The binder covers a surface of DNA polymerase V from Enterobacteriaceae that runs from an arginine-rich helical face, across a short strand, to a loop near the C-terminus. It is an 80-residue minibinder and meets this surface with its first and third helices.

Target: MLRYDDKISAFNRSITREPSGRKIVRTSAFVRNLAALNHDMSPDEANRWIRLNARTFRDASTEEGDDKLWFQFNPNGGL

Starting design: SREEELYAIENIKQLLDEFEEIALRRGSREALEAVRRLKRIIDRLGDRVVEYIDEIVDRMDRIMDIFERMWEEAEAEAAQ

All structures here are computed, and each change in binding is a model's estimate, not a measurement.

## Variant 1: D43E+I66Q

Neither Asp43, in the binder's second helix, nor Ile66, in its third, makes steady contact with the target. Carrying D43E+I66Q, the binder is predicted to bind worse than the starting design. No reliable pose emerges, and the contacts do not explain why. We keep the starting sequence as the working design.

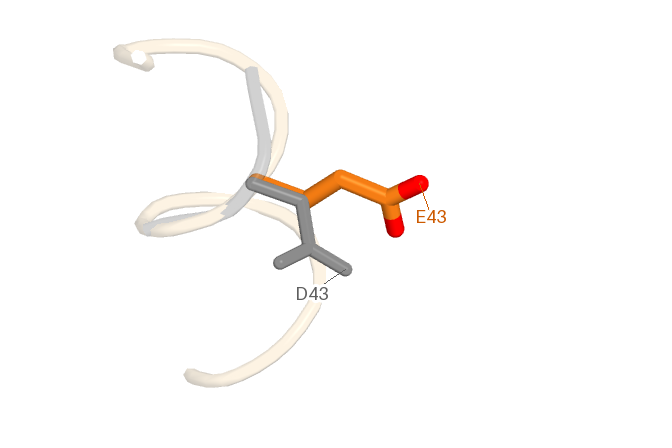
D43E laid onto the earlier pose, with the old side chain gray and the new one orange; target residues, blue in the close-ups, are too distant to be drawn here. Throughout, dashed lines are the polar contacts of just the one model drawn; the text counts only contacts that most of the models share.

## Variant 2: F19L

Phe19, in the binder's first helix, rests against Pro75 in the target's loop. For F19L, predicted binding is higher. Leucine keeps the proline contact, while binder Met64 now reaches Pro75 too and Asp61 gains a salt bridge to target Arg58. The smaller side chain may let the third helix settle more closely. F19L enters the working design.

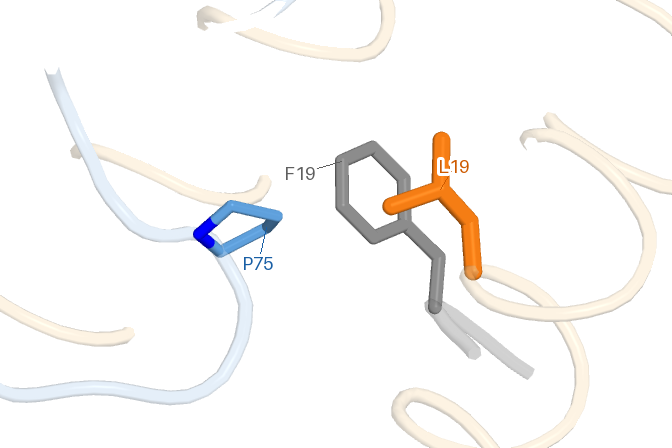
F19L beside target Pro75.

## Variant 3: D61Q

Asp61, in the binder's third helix, forms salt bridges with target Arg51, Arg55 and Arg58, plus a hydrogen bond to the backbone of Arg58. The D61Q variant is modelled as binding far less strongly than the working design, and it finds no dependable pose. Glutamine can still hydrogen-bond, but it is longer and neutral, so the arginine cluster probably misses its compact counter-charge. Asp61 stays.

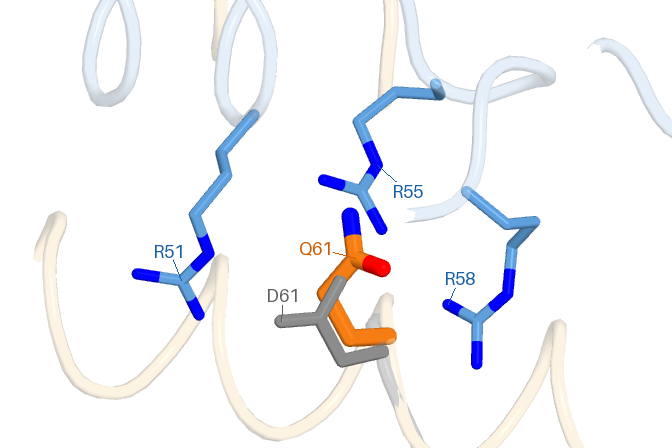
D61Q laid onto the earlier pose, with target Arg51, Arg55 and Arg58.

## Variant 4: M64I

A turn further along, binder Met64 lies against target Thr56, Arg58, Phe73 and Pro75. Given M64I, the variant is expected to fall short of the working design. Isoleucine holds on to Arg58 and Phe73 but loses the other contacts, and the bridge from binder Asp61 to Arg58 goes too. A short, branched side chain seems unable to span this site as flexible methionine does, so we keep Met64.

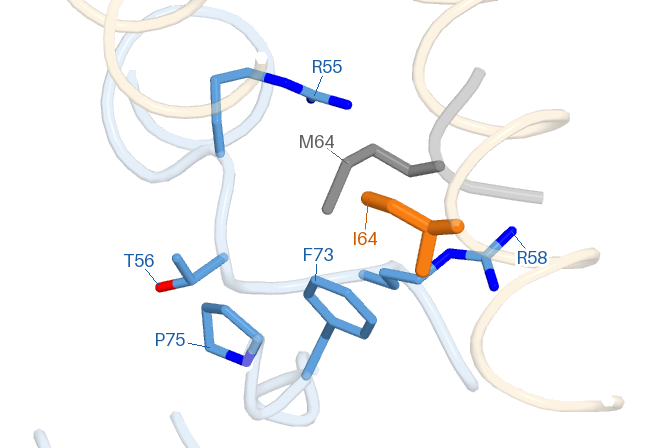
M64I with target Arg55, Thr56, Arg58, Phe73 and Pro75.

## Variant 5: N11L

Asn11, in the binder's first helix, only grazes target Tyr4 in the working design. Carrying N11L, the binder is predicted to bind far worse, and its placement becomes uncertain. So light a contact does not account for so large a loss. Asparagine is retained.

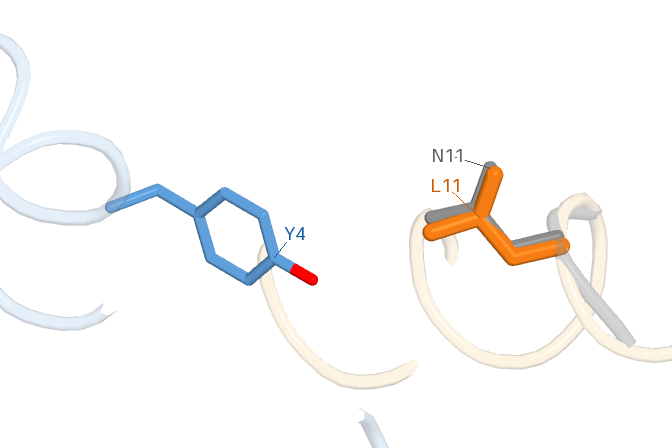
N11L laid onto the earlier pose, near target Tyr4.

## Variant 6: E4W

Near the binder's N-terminus, Glu4 leans on target Tyr4 and forms a salt bridge with target Lys7. For E4W, computed binding is much lower, with no trustworthy pose. Tryptophan cannot pair with the lysine's charge, and its bulk may be hard to accommodate. The replacement is dropped.

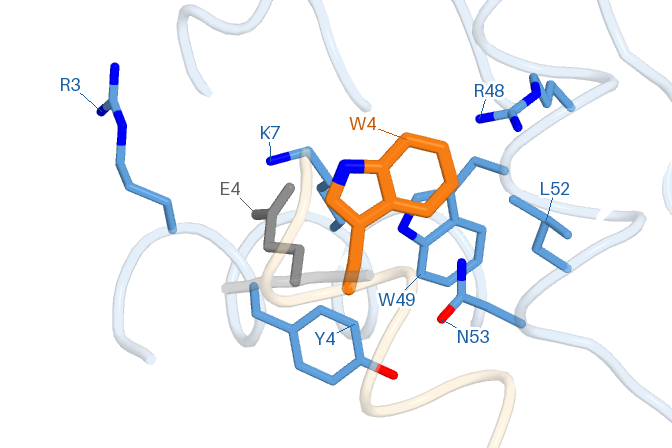
E4W among target residues including Tyr4, Lys7, Trp49 and Leu52.

## Variant 7: D58L

Binder Asp58, in the third helix, pairs with Arg51 on the target's helical face. The D58L variant is predicted to bind far less strongly than the working design and has no well-defined position on the target. Leucine is of similar size but offers the guanidinium group neither charge nor hydrogen bonds, which is the likely trouble. We keep the aspartate.

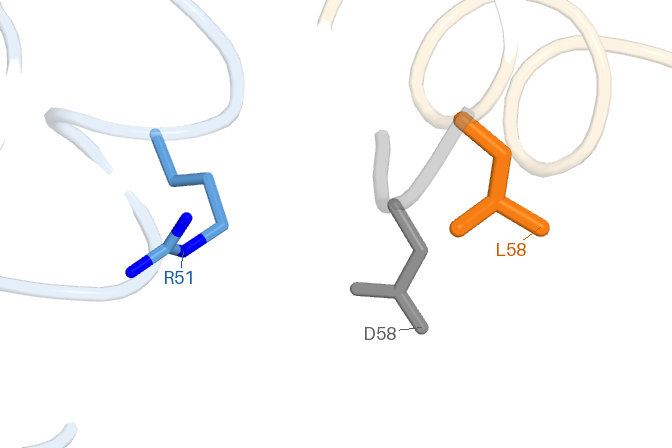
D58L opposite target Arg51.

## Variant 8: E4Y+Y7V

Binder Glu4 and Tyr7 both touch target Tyr4, and the glutamate also bridges to target Lys7. Given E4Y+Y7V, the variant is expected to fall far short of the working design. The model cannot place it with confidence. Losing the acid fits the E4W result, but losing the ring at binder position 7 could also contribute. Neither replacement is kept.

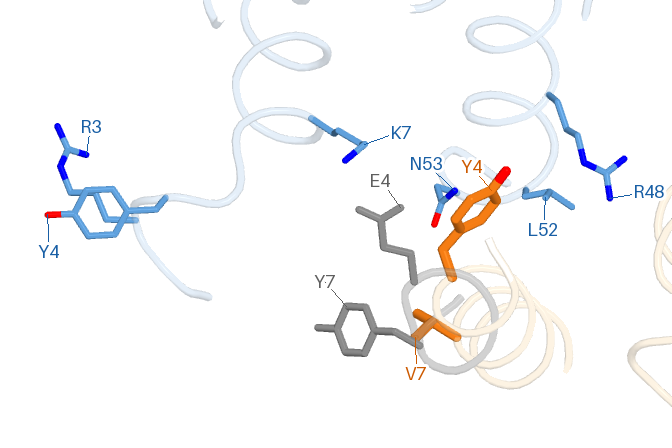
E4Y+Y7V with nearby target residues, including Tyr4, Lys7 and Leu52.

## Variant 9: E4M+I22K

Here the replacement of binder Glu4, the partner of target Lys7, comes with one at Ile22, which packs against target Pro75 and Asn76. Carrying E4M+I22K, the binder is predicted to bind far worse, without a credible pose. Methionine removes a negative charge and lysine adds a positive one at a packing site. Either could be costly against this basic surface, and both are discarded.

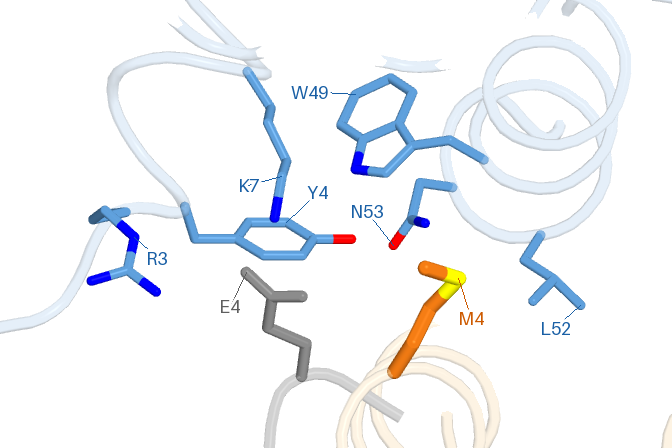
E4M with surrounding target residues, including Tyr4, Lys7 and Leu52.

## Variant 10: E5Q

Glu5, in the binder's first helix, makes a salt bridge with target Arg48. For E5Q, modelled binding is much lower, and no convincing pose remains. Glutamine has almost the same shape as glutamate, so this is a fairly clean indication that the charge itself matters. Glu5 stays.

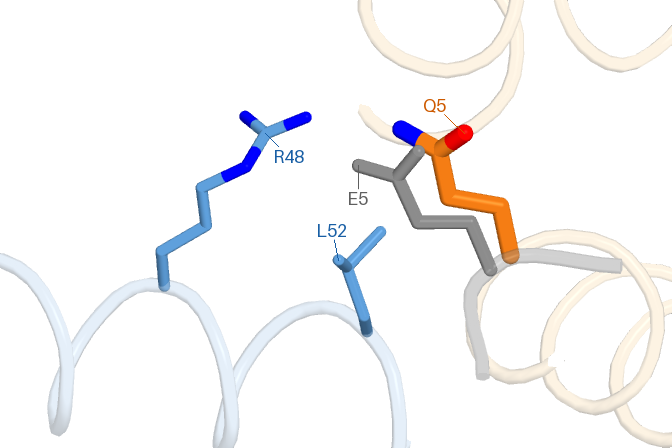
E5Q near target Arg48 and Leu52.

## Variant 11: I22M+D61S

Binder Ile22 sits on the target's loop at Pro75 and Asn76, while Asp61 engages target Arg51, Arg55 and Arg58. The I22M+D61S variant is computed to bind far less strongly than the working design, and its pose is unresolved. Neutral serine is the likelier cause, given D61Q, though methionine is not tested alone. The working design is unchanged.

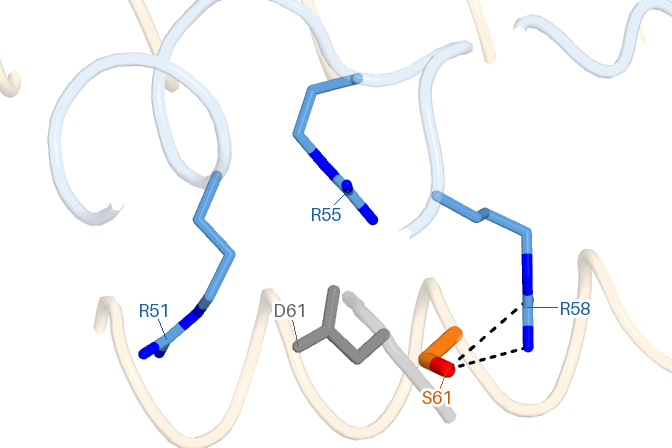
D61S facing target Arg51, Arg55 and Arg58.

## Variant 12: V57A+W71V

In the binder's third helix, Val57 contacts target Arg51 and Leu52. Trp71 covers target Phe73, Pro75, Asn76 and Gly77 and hydrogen-bonds to the Pro75 backbone. Given V57A+W71V, the variant is expected to surpass the working design.

Ala57 only brushes Arg51, Leu52 and Arg55, and Val71 keeps Phe73, Pro75 and Gly77 without the hydrogen bond. Elsewhere, binder Arg26 gains a hydrogen bond to the Asn76 backbone and Met60 meets Arg55, while Met64 leaves Pro75. Trimming bulk may allow the helices to reseat, although we cannot say which replacement is responsible. Both are carried forward.

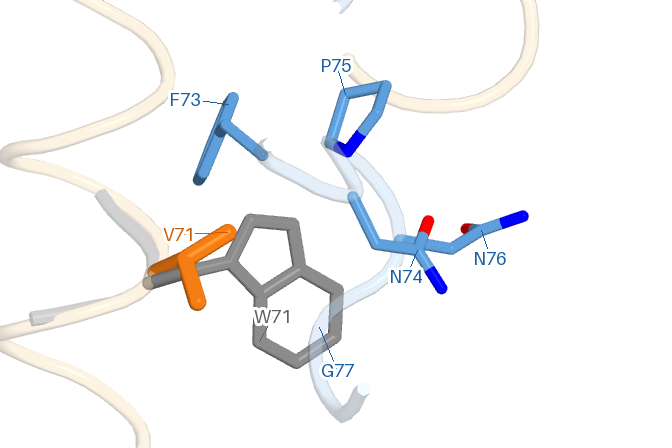
W71V against the target loop from Phe73 to Gly77.

## Variant 13: I12M+D54E

Binder Ile12, in the first helix, packs against target Arg55, and Asp54, in the third, pairs with target Arg48. Carrying I12M+D54E, the binder is predicted to bind about as well as the working design. Met12 now also reaches Leu52, Glu54 adds a bridge to Arg51, and binder Arg26 and Ala74 gain contacts with target Gly77 and Gly78, respectively. The extra contacts bring no clear benefit, perhaps because longer side chains give up more freedom on binding. Neither replacement is adopted.

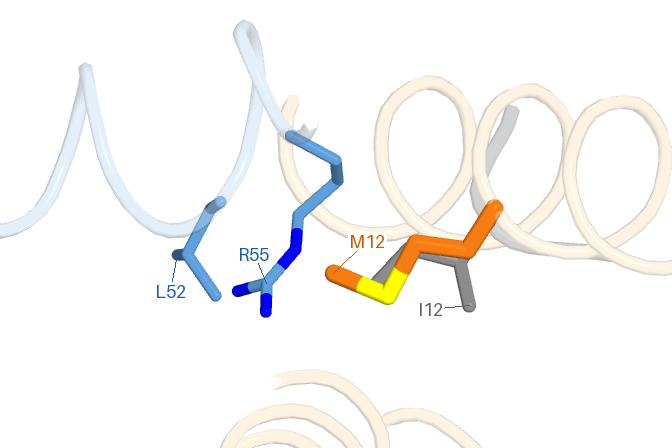
I12M beside target Leu52 and Arg55.

## Variant 14: D61L+D65F

Binder Asp61 and Asp65 both form salt bridges with target Arg58, and Asp61 also serves Arg51 and Arg55. For D61L+D65F, predicted binding is much lower, and no reliable complex appears. Hydrophobic side chains presumably leave these arginines poorly compensated. This agrees with the other replacements of Asp61 but says little about Asp65 alone. Both aspartates remain.

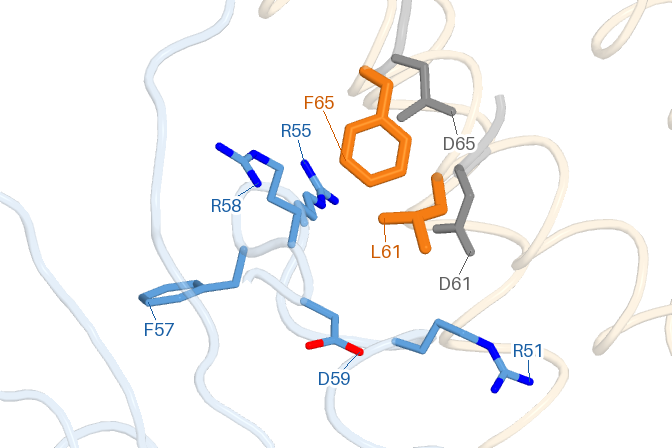
D61L+D65F with target residues including Arg51, Arg55 and Arg58.

## Variant 15: F67M+E68K

Binder Phe67 and Glu68 both pack against target Phe73, and Glu68 also lies along target Arg58 and pairs with its charge. The F67M+E68K variant is modelled as binding less strongly than the working design. Met67 touches Phe73 and Pro75, while Lys68 keeps only Phe73. Reversing the charge next to Arg58 is a plausible cause, though the lost aromatic ring may matter too. We keep the earlier residues.

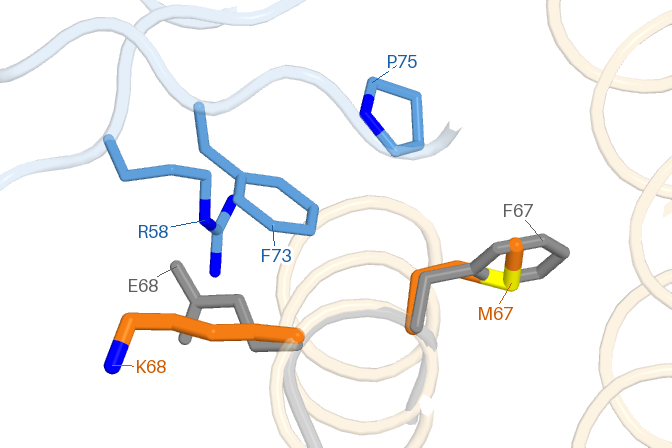
F67M+E68K with target Arg58, Phe73 and Pro75.

## Variant 16: I12D+A57I

Binder Ile12 rests on target Arg55, and Ala57 makes only glancing contact with target Arg51, Leu52 and Arg55. Given I12D+A57I, the variant is expected to surpass the working design.

Asp12 forms a salt bridge with Arg55, while Asp61 gives up its own bridge to that arginine. Ile57 packs against Arg48, Arg51 and Leu52, and binder Met64 regains target Thr56. Giving Arg55 its own acid and filling the space beside Leu52 both make chemical sense, but their contributions cannot be separated. Both join the working design.

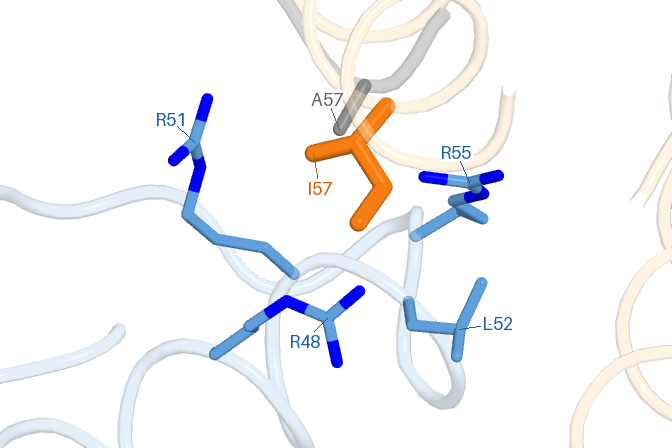
A57I among target Arg48, Arg51, Leu52 and Arg55.

## Variant 17: D12E+D58E

Binder Asp12 and Asp58 pair with target Arg55 and Arg51, respectively. Carrying D12E+D58E, the binder is predicted to bind worse than the working design. Glu58 preserves its bridge, but Glu12 merely packs against Arg55. Since the charges are unchanged, the extra methylene probably misplaces a carboxylate, most visibly at position 12, though either replacement could contribute. We keep both aspartates.

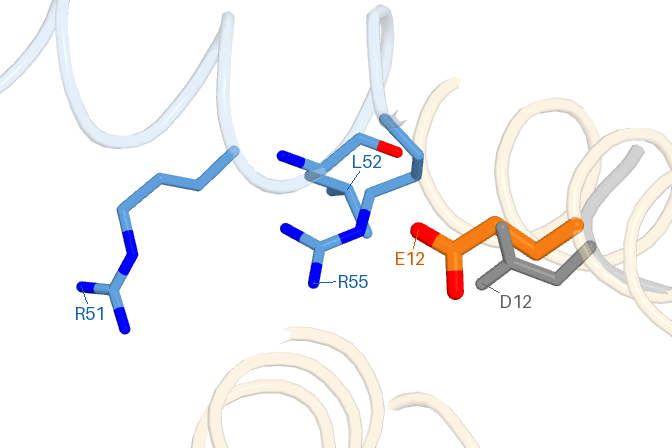
D12E near target Arg51, Leu52 and Arg55.

## What this target wants from a binder

The best design is variant 16, which differs from the start by I12D+F19L+V57I+W71V. It has a confidently modelled interface and is predicted to bind far better than the starting design.

Final design: SREEELYAIENDKQLLDELEEIALRRGSREALEAVRRLKRIIDRLGDRVVEYIDEIIDRMDRIMDIFERMVEEAEAEAAQ

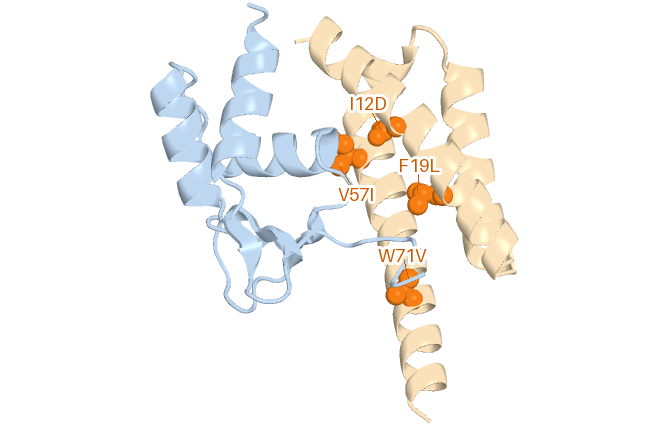
The final complex, with the target pale blue, the binder pale orange and the side chains that differ from the start as orange spheres.

Above all, the predictions favor acids placed against the target's basic residues. Binder Glu4 meets Lys7, Glu5 and Asp54 meet Arg48, Asp58 and Asp61 meet Arg51, Asp12 meets Arg55, and Asp61, Asp65 and Glu68 gather around Arg58. The evidence is most direct at binder positions 4, 5, 58 and 61, where single replacements that remove the charge each cause a large predicted loss. Reach seems to count as well, with aspartate the better-supported choice at position 12.

Alongside the charges, the predictions favor hydrophobic side chains of moderate size: Ile57 by target Leu52, flexible Met64 across Thr56, Arg58 and Phe73, and Leu19 and Val71 on the loop around Pro75. Binder Ile22 and Phe67 add packing on that loop, and Arg25 and Arg26 hydrogen-bond to Asn76. The support for Asp12, Ile57 and Val71 comes only from paired replacements.

The changes to avoid, on these predictions, are neutralizing or reversing the interface acids, putting isoleucine at binder position 64 or leucine at 11, and assuming that a larger side chain or an added contact will improve the fit.